# Editing a minibinder against a DUF4142 protein

The target was a DUF4142 domain-containing protein from Asticcacaulis.

Target sequence: MTFKHLMLAGGMLGLMAIARNVTRKGAGLTQKITPENLAGELRIIGNFQKRVGALAAEKSQREAVRGFARRMMDDHARLSQRLETIAINEGLWMPGVDLDGLRTSLADKLQRAPLSAFDALYLQTQDNAHNDAIALLEGFVAASEAGALKDFAEDALNQLIDHQSHIRDLMTTQPEDALAF

Starting binder: MAGITEEQFRAYVRARGGDPEDDRSYPKFDRDLEEAYDNGELTPEEFAVALVSLDELYEESQERRARQ

Modelled complex:
């Protein structure tokens, strides 16, 4: 039995539900969110937004998607600059890695995507990335002591929630945007 | 969906030459999804959801294995 056979037998959504359920069951039990873990993850996210924003600026045929990609590059760059200042002031070590394995894999898939699927793949990638970052920030804010990093995380959380609203709007307004040059 | 079970997932892993009891051996799903998309069997949105979600599962499985 092939993966294609499983998907065609009406199982794609069921397989996705099983996969997500297994993936998410341990999220609240795997690790405490420390200042260094938060800072490191947010730095990787900023690097990712720069990488995939450049791809979207080149490959997307929808001006609204290109504009969103530029917004993500700019907003996440400013968040990363603020985070670096806080990390220096508080003595937080931040890893030097550019992207992790998952983000490298997703960026490579976006680079190779057929143009007909690029916007759907980019927006789905961004929706999942923002879901994960929002959950991370919510967990940190709920557990953290008062201070500059908590204040930053609250502001970042509010910005990312607004980003996700923008993503969801773009996912629902395709036909007119697809025809625009 | 009742038609998709853990046993069917394990059978798929074996058919791709993996060992379902060893998540280091799990296949990547992207080639099968790309073929389904190229054949007109998935919309762009279905392809995107499946590709991103299964790639996340695969990468998390590899990360868990690396911690053992």
């Amino acid at each position: 039995m092939t993966f294609k056979h499983l998907m065609l037998a009406g199982g794609m959504l069921g397989l996705m539900a099983i996969a997500r359920n297994v993936t998410r069951k341990g999220a609240g039990l795997t690790q405490k969110i420390t200042p260094e873990n938060l800072a490191g993850e947010l730095r990787i996210i900023g690097n990712f937004q720069k990488r995939v924003g450049a791809l979207a600026a080149e490959k997307s045929q929808r001006e609204a998607v290109r504009g969103f990609a530029r917004r993500m590059m700019d907003d996440h760059a400013r968040l990363s600059q603020r985070l670096e200042t806080i990390a220096i002031n508080e003595g937080l070590w931040m890893p030097g890695v550019d992207l992790d394995g998952l983000r490298t894999s997703l960026a490579d898939k976006l680079q190779r995507a057929p143009l007909s699927a690029f916007d759907a793949l980019y927006l789905q990638t961004q929706d999942n990335a923002h879901n994960d970052a929002i959950a991370l920030l919510e967990g940190f804010v709920a557990a953290s002591e008062a201070g500059a990093l908590k204040d930053f995380a609250e502001d970042a959380l509010n910005q990312l929630i607004d980003h996700q609203s923008h993503i969801r709007d773009l996912m629902t307004t395709q036909p007119e945007d697809a025809l625009a040059f | 969906m009742a038609g998709i079970t853990e046993e069917q997932f394990r059978a798929y892993v074996r058919a791709r030459g993996g060992d379902p009891e060893d998540d280091r051996s799990y296949p990547k799903f992207d080639r099968d999804l790309e073929e389904a998309y190229d054949n007109g069997e998935l919309t762009p949105e279905e392809f995107a959801v499946a590709l991103v979600s299964l790639d996340e599962l695969y990468e998390e499985s590899q990360e868990r294995r690396a911690r053992q």

All structures and changes in binding described here were computed, not measured.

## 1. E41V, A48V and A50M

Modelled with the target, the candidate carrying E41V, A48V and A50M seemed a far weaker binder than its parent, the best design so far. No reliable complex emerged. The binder's loop residue Glu41 had grazed target Lys4, while in helix 3 Ala48 had rested on target Ala120 and Leu121, and Ala50 had brushed Met7. Enlarging the alanines may have crowded the interface, but no edit was isolated.

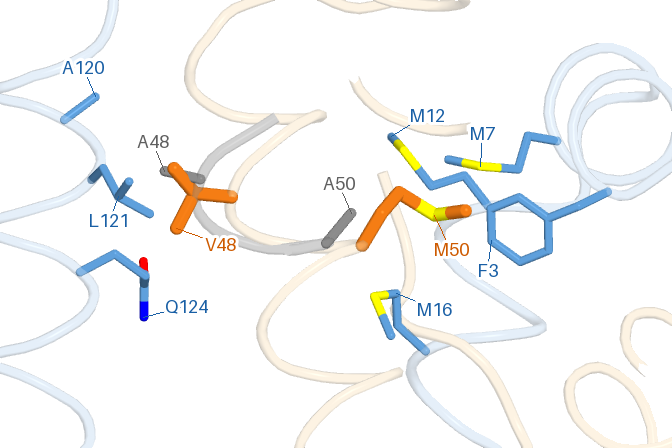
A48V and A50M near target Met7, Ala120 and Leu121, with old side chains gray, new ones orange and target residues blue. Here and below, any dashes link polar atoms that lie close in one sampled model; the text follows the consensus of the predictions, so the two can differ.

## 2. E56H

With E56H, predicted binding stayed put. Glu56, in helix 3, had lain against target Leu102, near the like charge of Asp132. Histidine removed that repulsion and met target Val22 in a shifted pose, without net benefit.

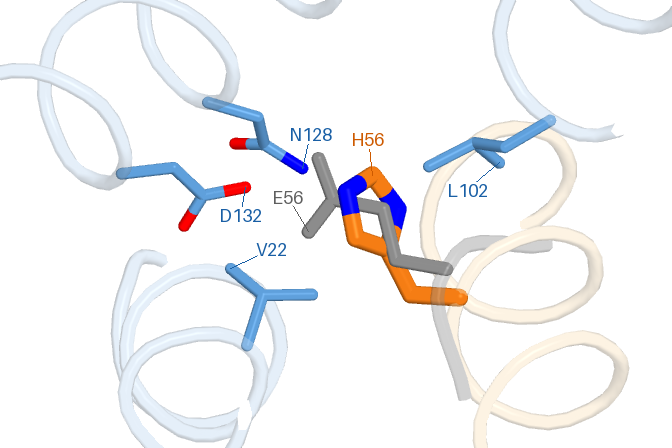
E56H with target Val22, Leu102 and Asp132.

## 3. L42F

Our model estimated that L42F left binding essentially unchanged. The loop leucine had only skimmed target Met7, whereas phenylalanine settled against Phe3 and Lys4. The position evidently accepted a ring without needing one, and the starting design remained the parent.

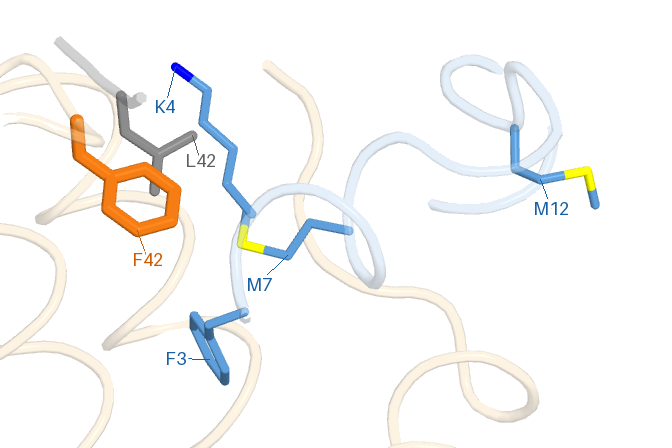
L42F with target Phe3, Lys4 and Met7.

## 4. T5S, Y12L and P44E

The modelled T5S, Y12L and P44E candidate appeared a weaker binder, and its pose moved. Neither residue at loop position 5 held a steady contact. In helix 1, Tyr12 had covered target Phe3 and Leu6, but leucine reached only Leu6. In helix 3, Glu44 kept proline's contact with target Ala117 and added Ala120. Lost aromatic packing and the new charge were both plausible costs.

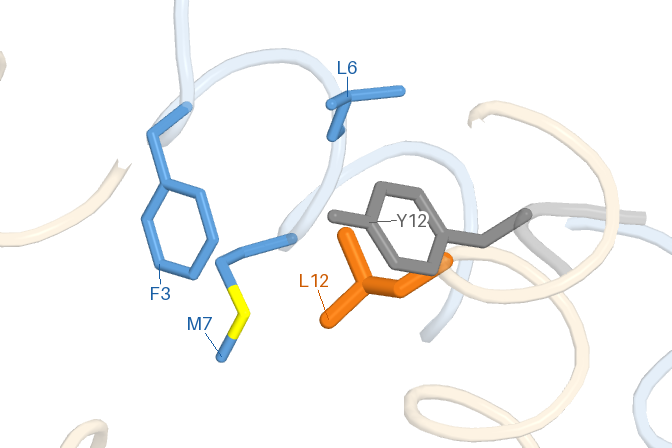
Y12L with target Phe3, Leu6 and Met7.

## 5. P44E

With P44E alone, predicted binding fell sharply, and no dependable pose was found. Pro44 had sat on target Ala117 at the start of helix 3, where its rigid ring may have both set the backbone and suited the small nonpolar surface. Why the preceding triple edit suffered less was unclear.

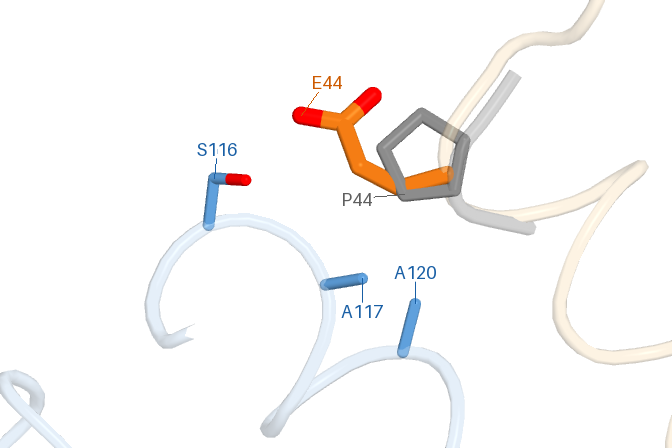
P44E with target Ser116, Ala117 and Ala120.

## 6. L51M

The model estimated that L51M boosted binding, and this candidate became the parent. Leu51, in helix 3, had packed against target Lys109 and Leu121. Methionine gave up Leu121 but kept Lys109, adding a backbone hydrogen bond to it. Its flexible, unbranched chain may have let the binder reseat, since binder Ile4, Asp55 and Leu57 now reached target Met12, Leu106 and Arg20, respectively.

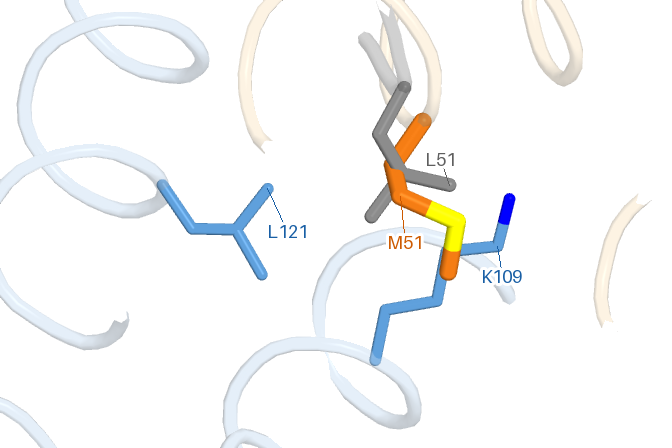
L51M with target Lys109 and Leu121.

## 7. S53W

In its modelled complex, the S53W candidate looked a much weaker binder. Ser53, in helix 3, had lightly touched target Arg20, while tryptophan found no steady partner. Its bulk probably displaced the binder, which lost the packing of Tyr12 on target Met7 and the salt bridge from Asp30 to target Lys109.

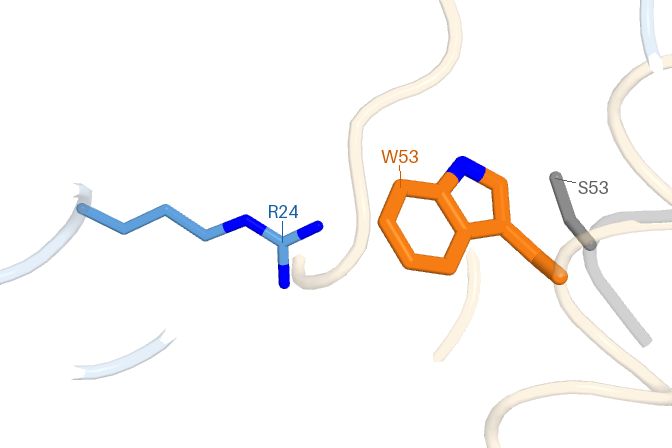
S53W with target Arg24.

## 8. L33F, M51S and S53V

Under L33F, M51S and S53V, predicted binding dropped steeply. Phe33, in helix 2, met target Phe3 as leucine had, and Val53 found target Leu15 and Ala19 in a shifted pose. Ser51 retained the backbone hydrogen bond to target Lys109 but lost methionine's packing there. That loss may have mattered, although the edits could not be separated.

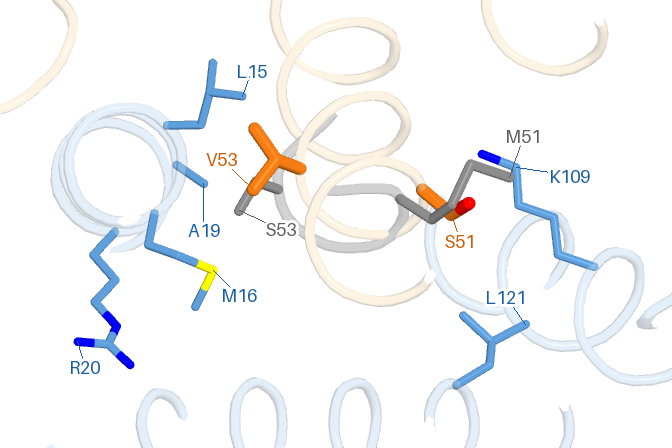
S53V and M51S with target Leu15, Ala19, Lys109 and Leu121.

## 9. L33Y, Y37F and M51D

Our model estimated that L33Y, Y37F and M51D greatly diminished binding, leaving no credible pose. In helix 2, Leu33 had touched target Phe3, and Tyr37 had lain on Pro114 and Ala117 while hydrogen bonding to Ser116. Phenylalanine lacked the hydroxyl for that bond, and the other edits made nonpolar contact residues more polar. Any could have contributed.

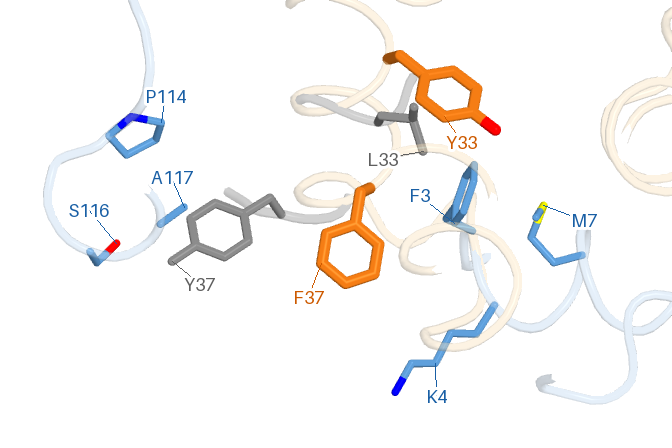
Y37F and L33Y with target Phe3, Pro114, Ser116 and Ala117.

## 10. P44R

The modelled P44R candidate was seemingly a far weaker binder. Arginine kept the contact with target Ala117, added Ala120 and hydrogen bonded to the Ser116 backbone, so its own contacts did not explain the decline. With both charges faring badly here, proline's shape seemed the likelier requirement.

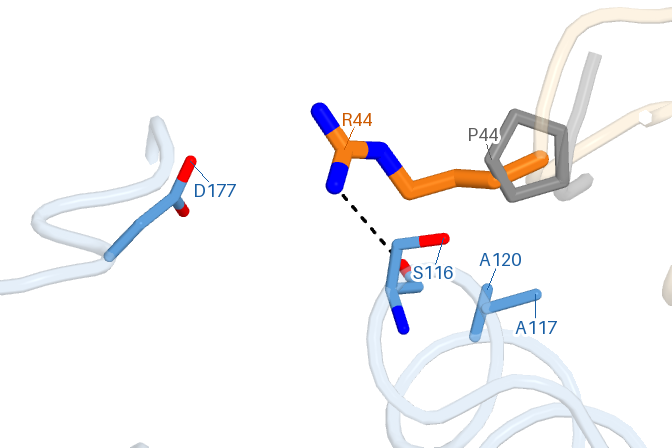
P44R with target Ser116, Ala117, Ala120 and Asp177.

## 11. A2Q, L33Y and P44Y

With A2Q, L33Y and P44Y, predicted binding went far down, and the complex could not be placed with confidence. Larger, more polar residues replaced Ala2, in a loop against target Ala17, Leu33 against target Phe3, and Pro44 against target Ala117. The result fitted a need for proline without isolating it.

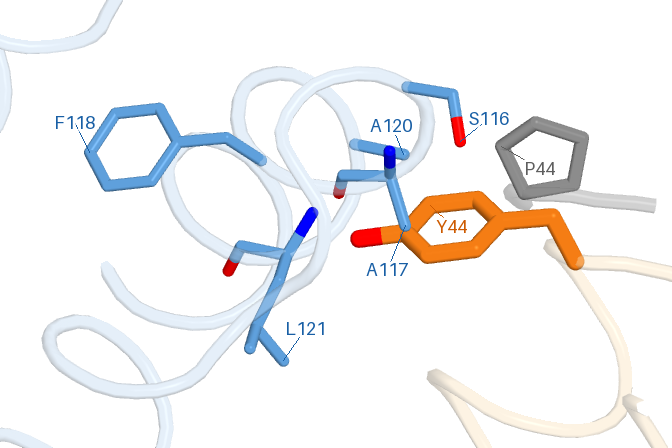
P44Y with target Ser116, Ala117 and Phe118.

## 12. E56A

By the model's estimate, E56A did not appreciably change binding, so the L51M parent stayed. There, Glu56 formed a salt bridge with target Arg20 but lay near Asp132. Alanine shed both attraction and repulsion, which perhaps cancelled, and merely grazed target Arg24 as the pose shifted.

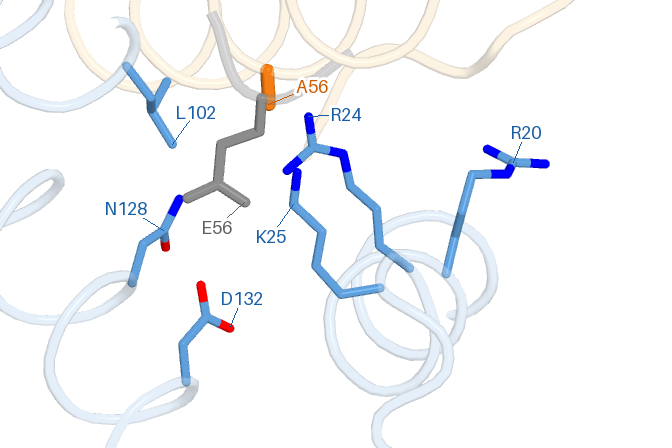
E56A with target Arg20, Arg24 and Asp132.

## 13. R16K, E45Q and L54I

Modelled with the target, the R16K, E45Q and L54I candidate seemed a stronger binder and became the parent. In helix 1, Lys16 lost arginine's contact with target Leu6. In helix 3, Gln45 brushed target Ala120 as glutamate had, and Ile54 just reached Lys109, where leucine had touched nothing steadily. The gain was possibly indirect: the pose shifted, bringing binder Asp30, Glu46 and Ala50 to target Arg112, Lys4 and Phe3, respectively.

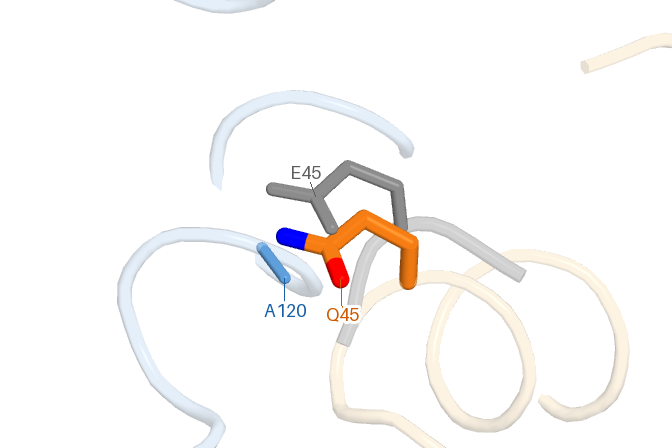
E45Q with target Ala120.

## 14. D55Y

With D55Y, predicted binding went down. Asp55, in helix 3, had hydrogen bonded to target Ser105 and formed a salt bridge with Lys109. Tyrosine spread across Leu102, Ser105, Leu106 and Lys109 but made neither polar interaction, and the binder's bridges to target Arg112 disappeared. Broader packing apparently could not replace a well-placed carboxylate.

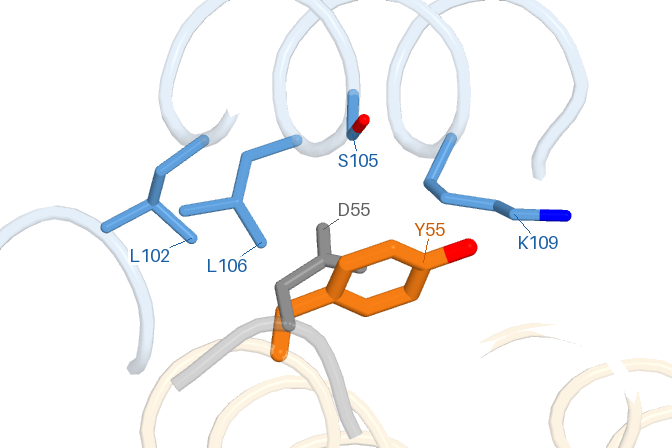
D55Y with target Leu102, Ser105, Leu106 and Lys109.

## 15. M51D

Our model estimated that M51D alone severely diminished binding, with no trustworthy pose. Although target Lys109 might seem to invite an acid, Met51 had packed against it, presumably along its hydrocarbon stem. Short, charged aspartate was poorly suited to that role.

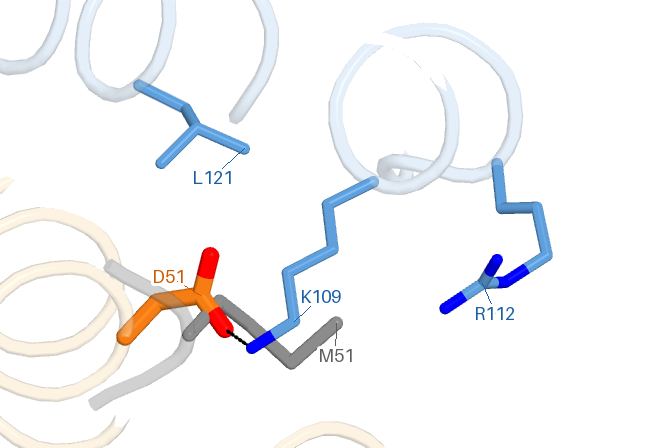
M51D with target Lys109, Arg112 and Leu121.

## 16. I4R

The I4R candidate appeared a weaker binder when modelled. Ile4, in the opening loop, had nestled against target Phe3 and Met7. Arginine held no steady contact, and binder Ala50 left target Phe3 as the pose moved. This greasy patch seemed to prefer a nonpolar partner.

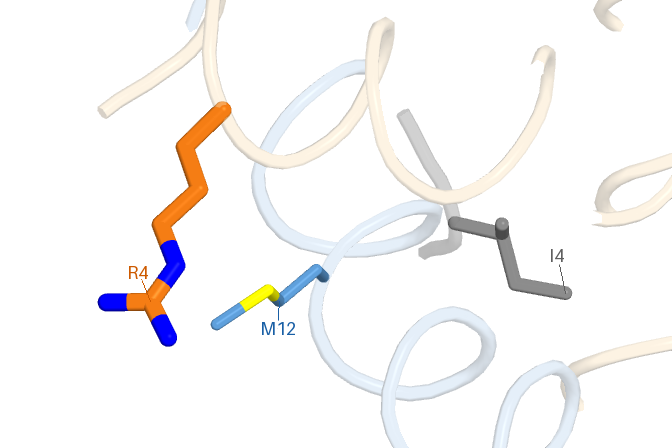
I4R with target Met12.

## 17. P27E

With P27E, predicted binding went up, making this candidate the parent. Neither residue at this helix 2 position steadily touched the target. Nearby, however, binder Phe29 gained target Phe3 and Met7, and Asp32 gained Phe3, although a few contacts elsewhere lapsed. Removing proline may have let the helix settle against that patch.

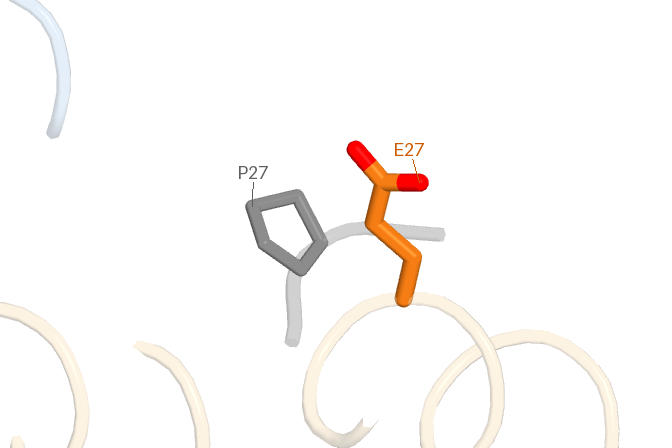
P27E, with no target residue close enough to draw.

## 18. T5L, Y37W and E41H

The model estimated that T5L, Y37W and E41H reduced binding. Position 5 moved from target Gly14 to Leu15. Trp37 kept target Pro114 and Ala117 but lost the hydrogen bond to Ser116. Glu41 had hydrogen bonded to the backbone of target Phe3 and Lys4, whereas histidine only grazed Lys4. Those lost bonds were a plausible, unisolated cause.

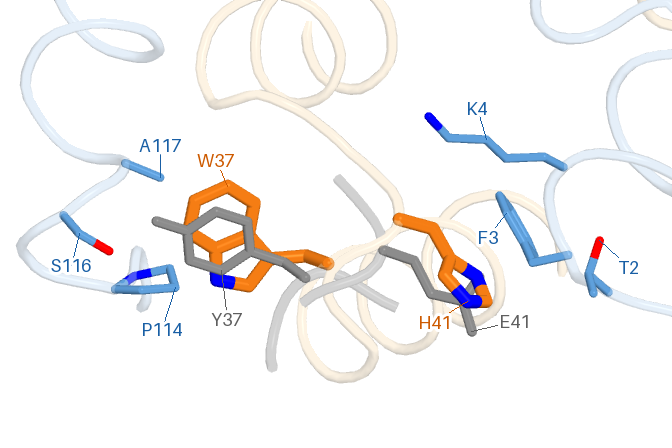
Y37W and E41H with target Phe3, Lys4, Pro114, Ser116 and Ala117.

## The final design

The best design was candidate 17, carrying R16K, P27E, E45Q, L51M and L54I. It was predicted to bind far better than the starting design, with a confidently modelled interface.

Final binder: MAGITEEQFRAYVRAKGGDPEDDRSYEKFDRDLEEAYDNGELTPQEFAVAMVSIDELYEESQERRARQ

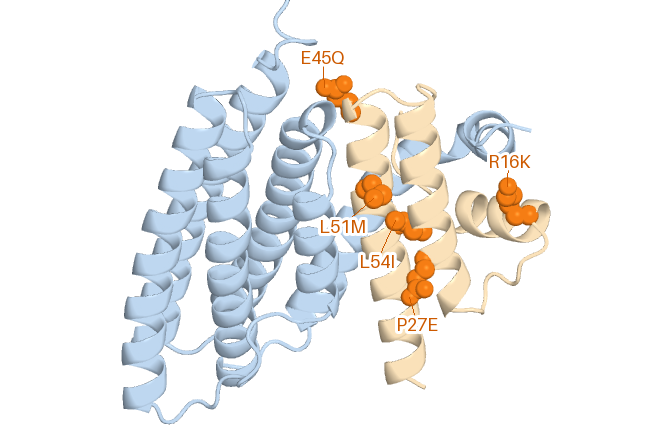
The final complex, with the target pale blue, the binder pale orange and side chains differing from the start as orange spheres.

## What the target wants

The predictions favored nonpolar cover for target Phe3, Leu6 and Met7, supplied by binder Ile4, Tyr12, Phe29 and Leu33. Around target Lys109, they favored flexible methionine at binder position 51 and aspartate at 55, with Asp30 adding a salt bridge. Against target Ala117 they favored proline at 44, while in helix 2 glutamate did better than proline at 27. Edits tested only in combination more tentatively supported a small residue at 48 and the hydrogen bonds of Tyr37 and Glu41.

Binder positions 42 and 56 tolerated the changes tried. The predictions argued against replacing Pro44, placing charge at 4 or 51, and introducing bulky rings at 53 or 55, even where a new side chain touched more of the target.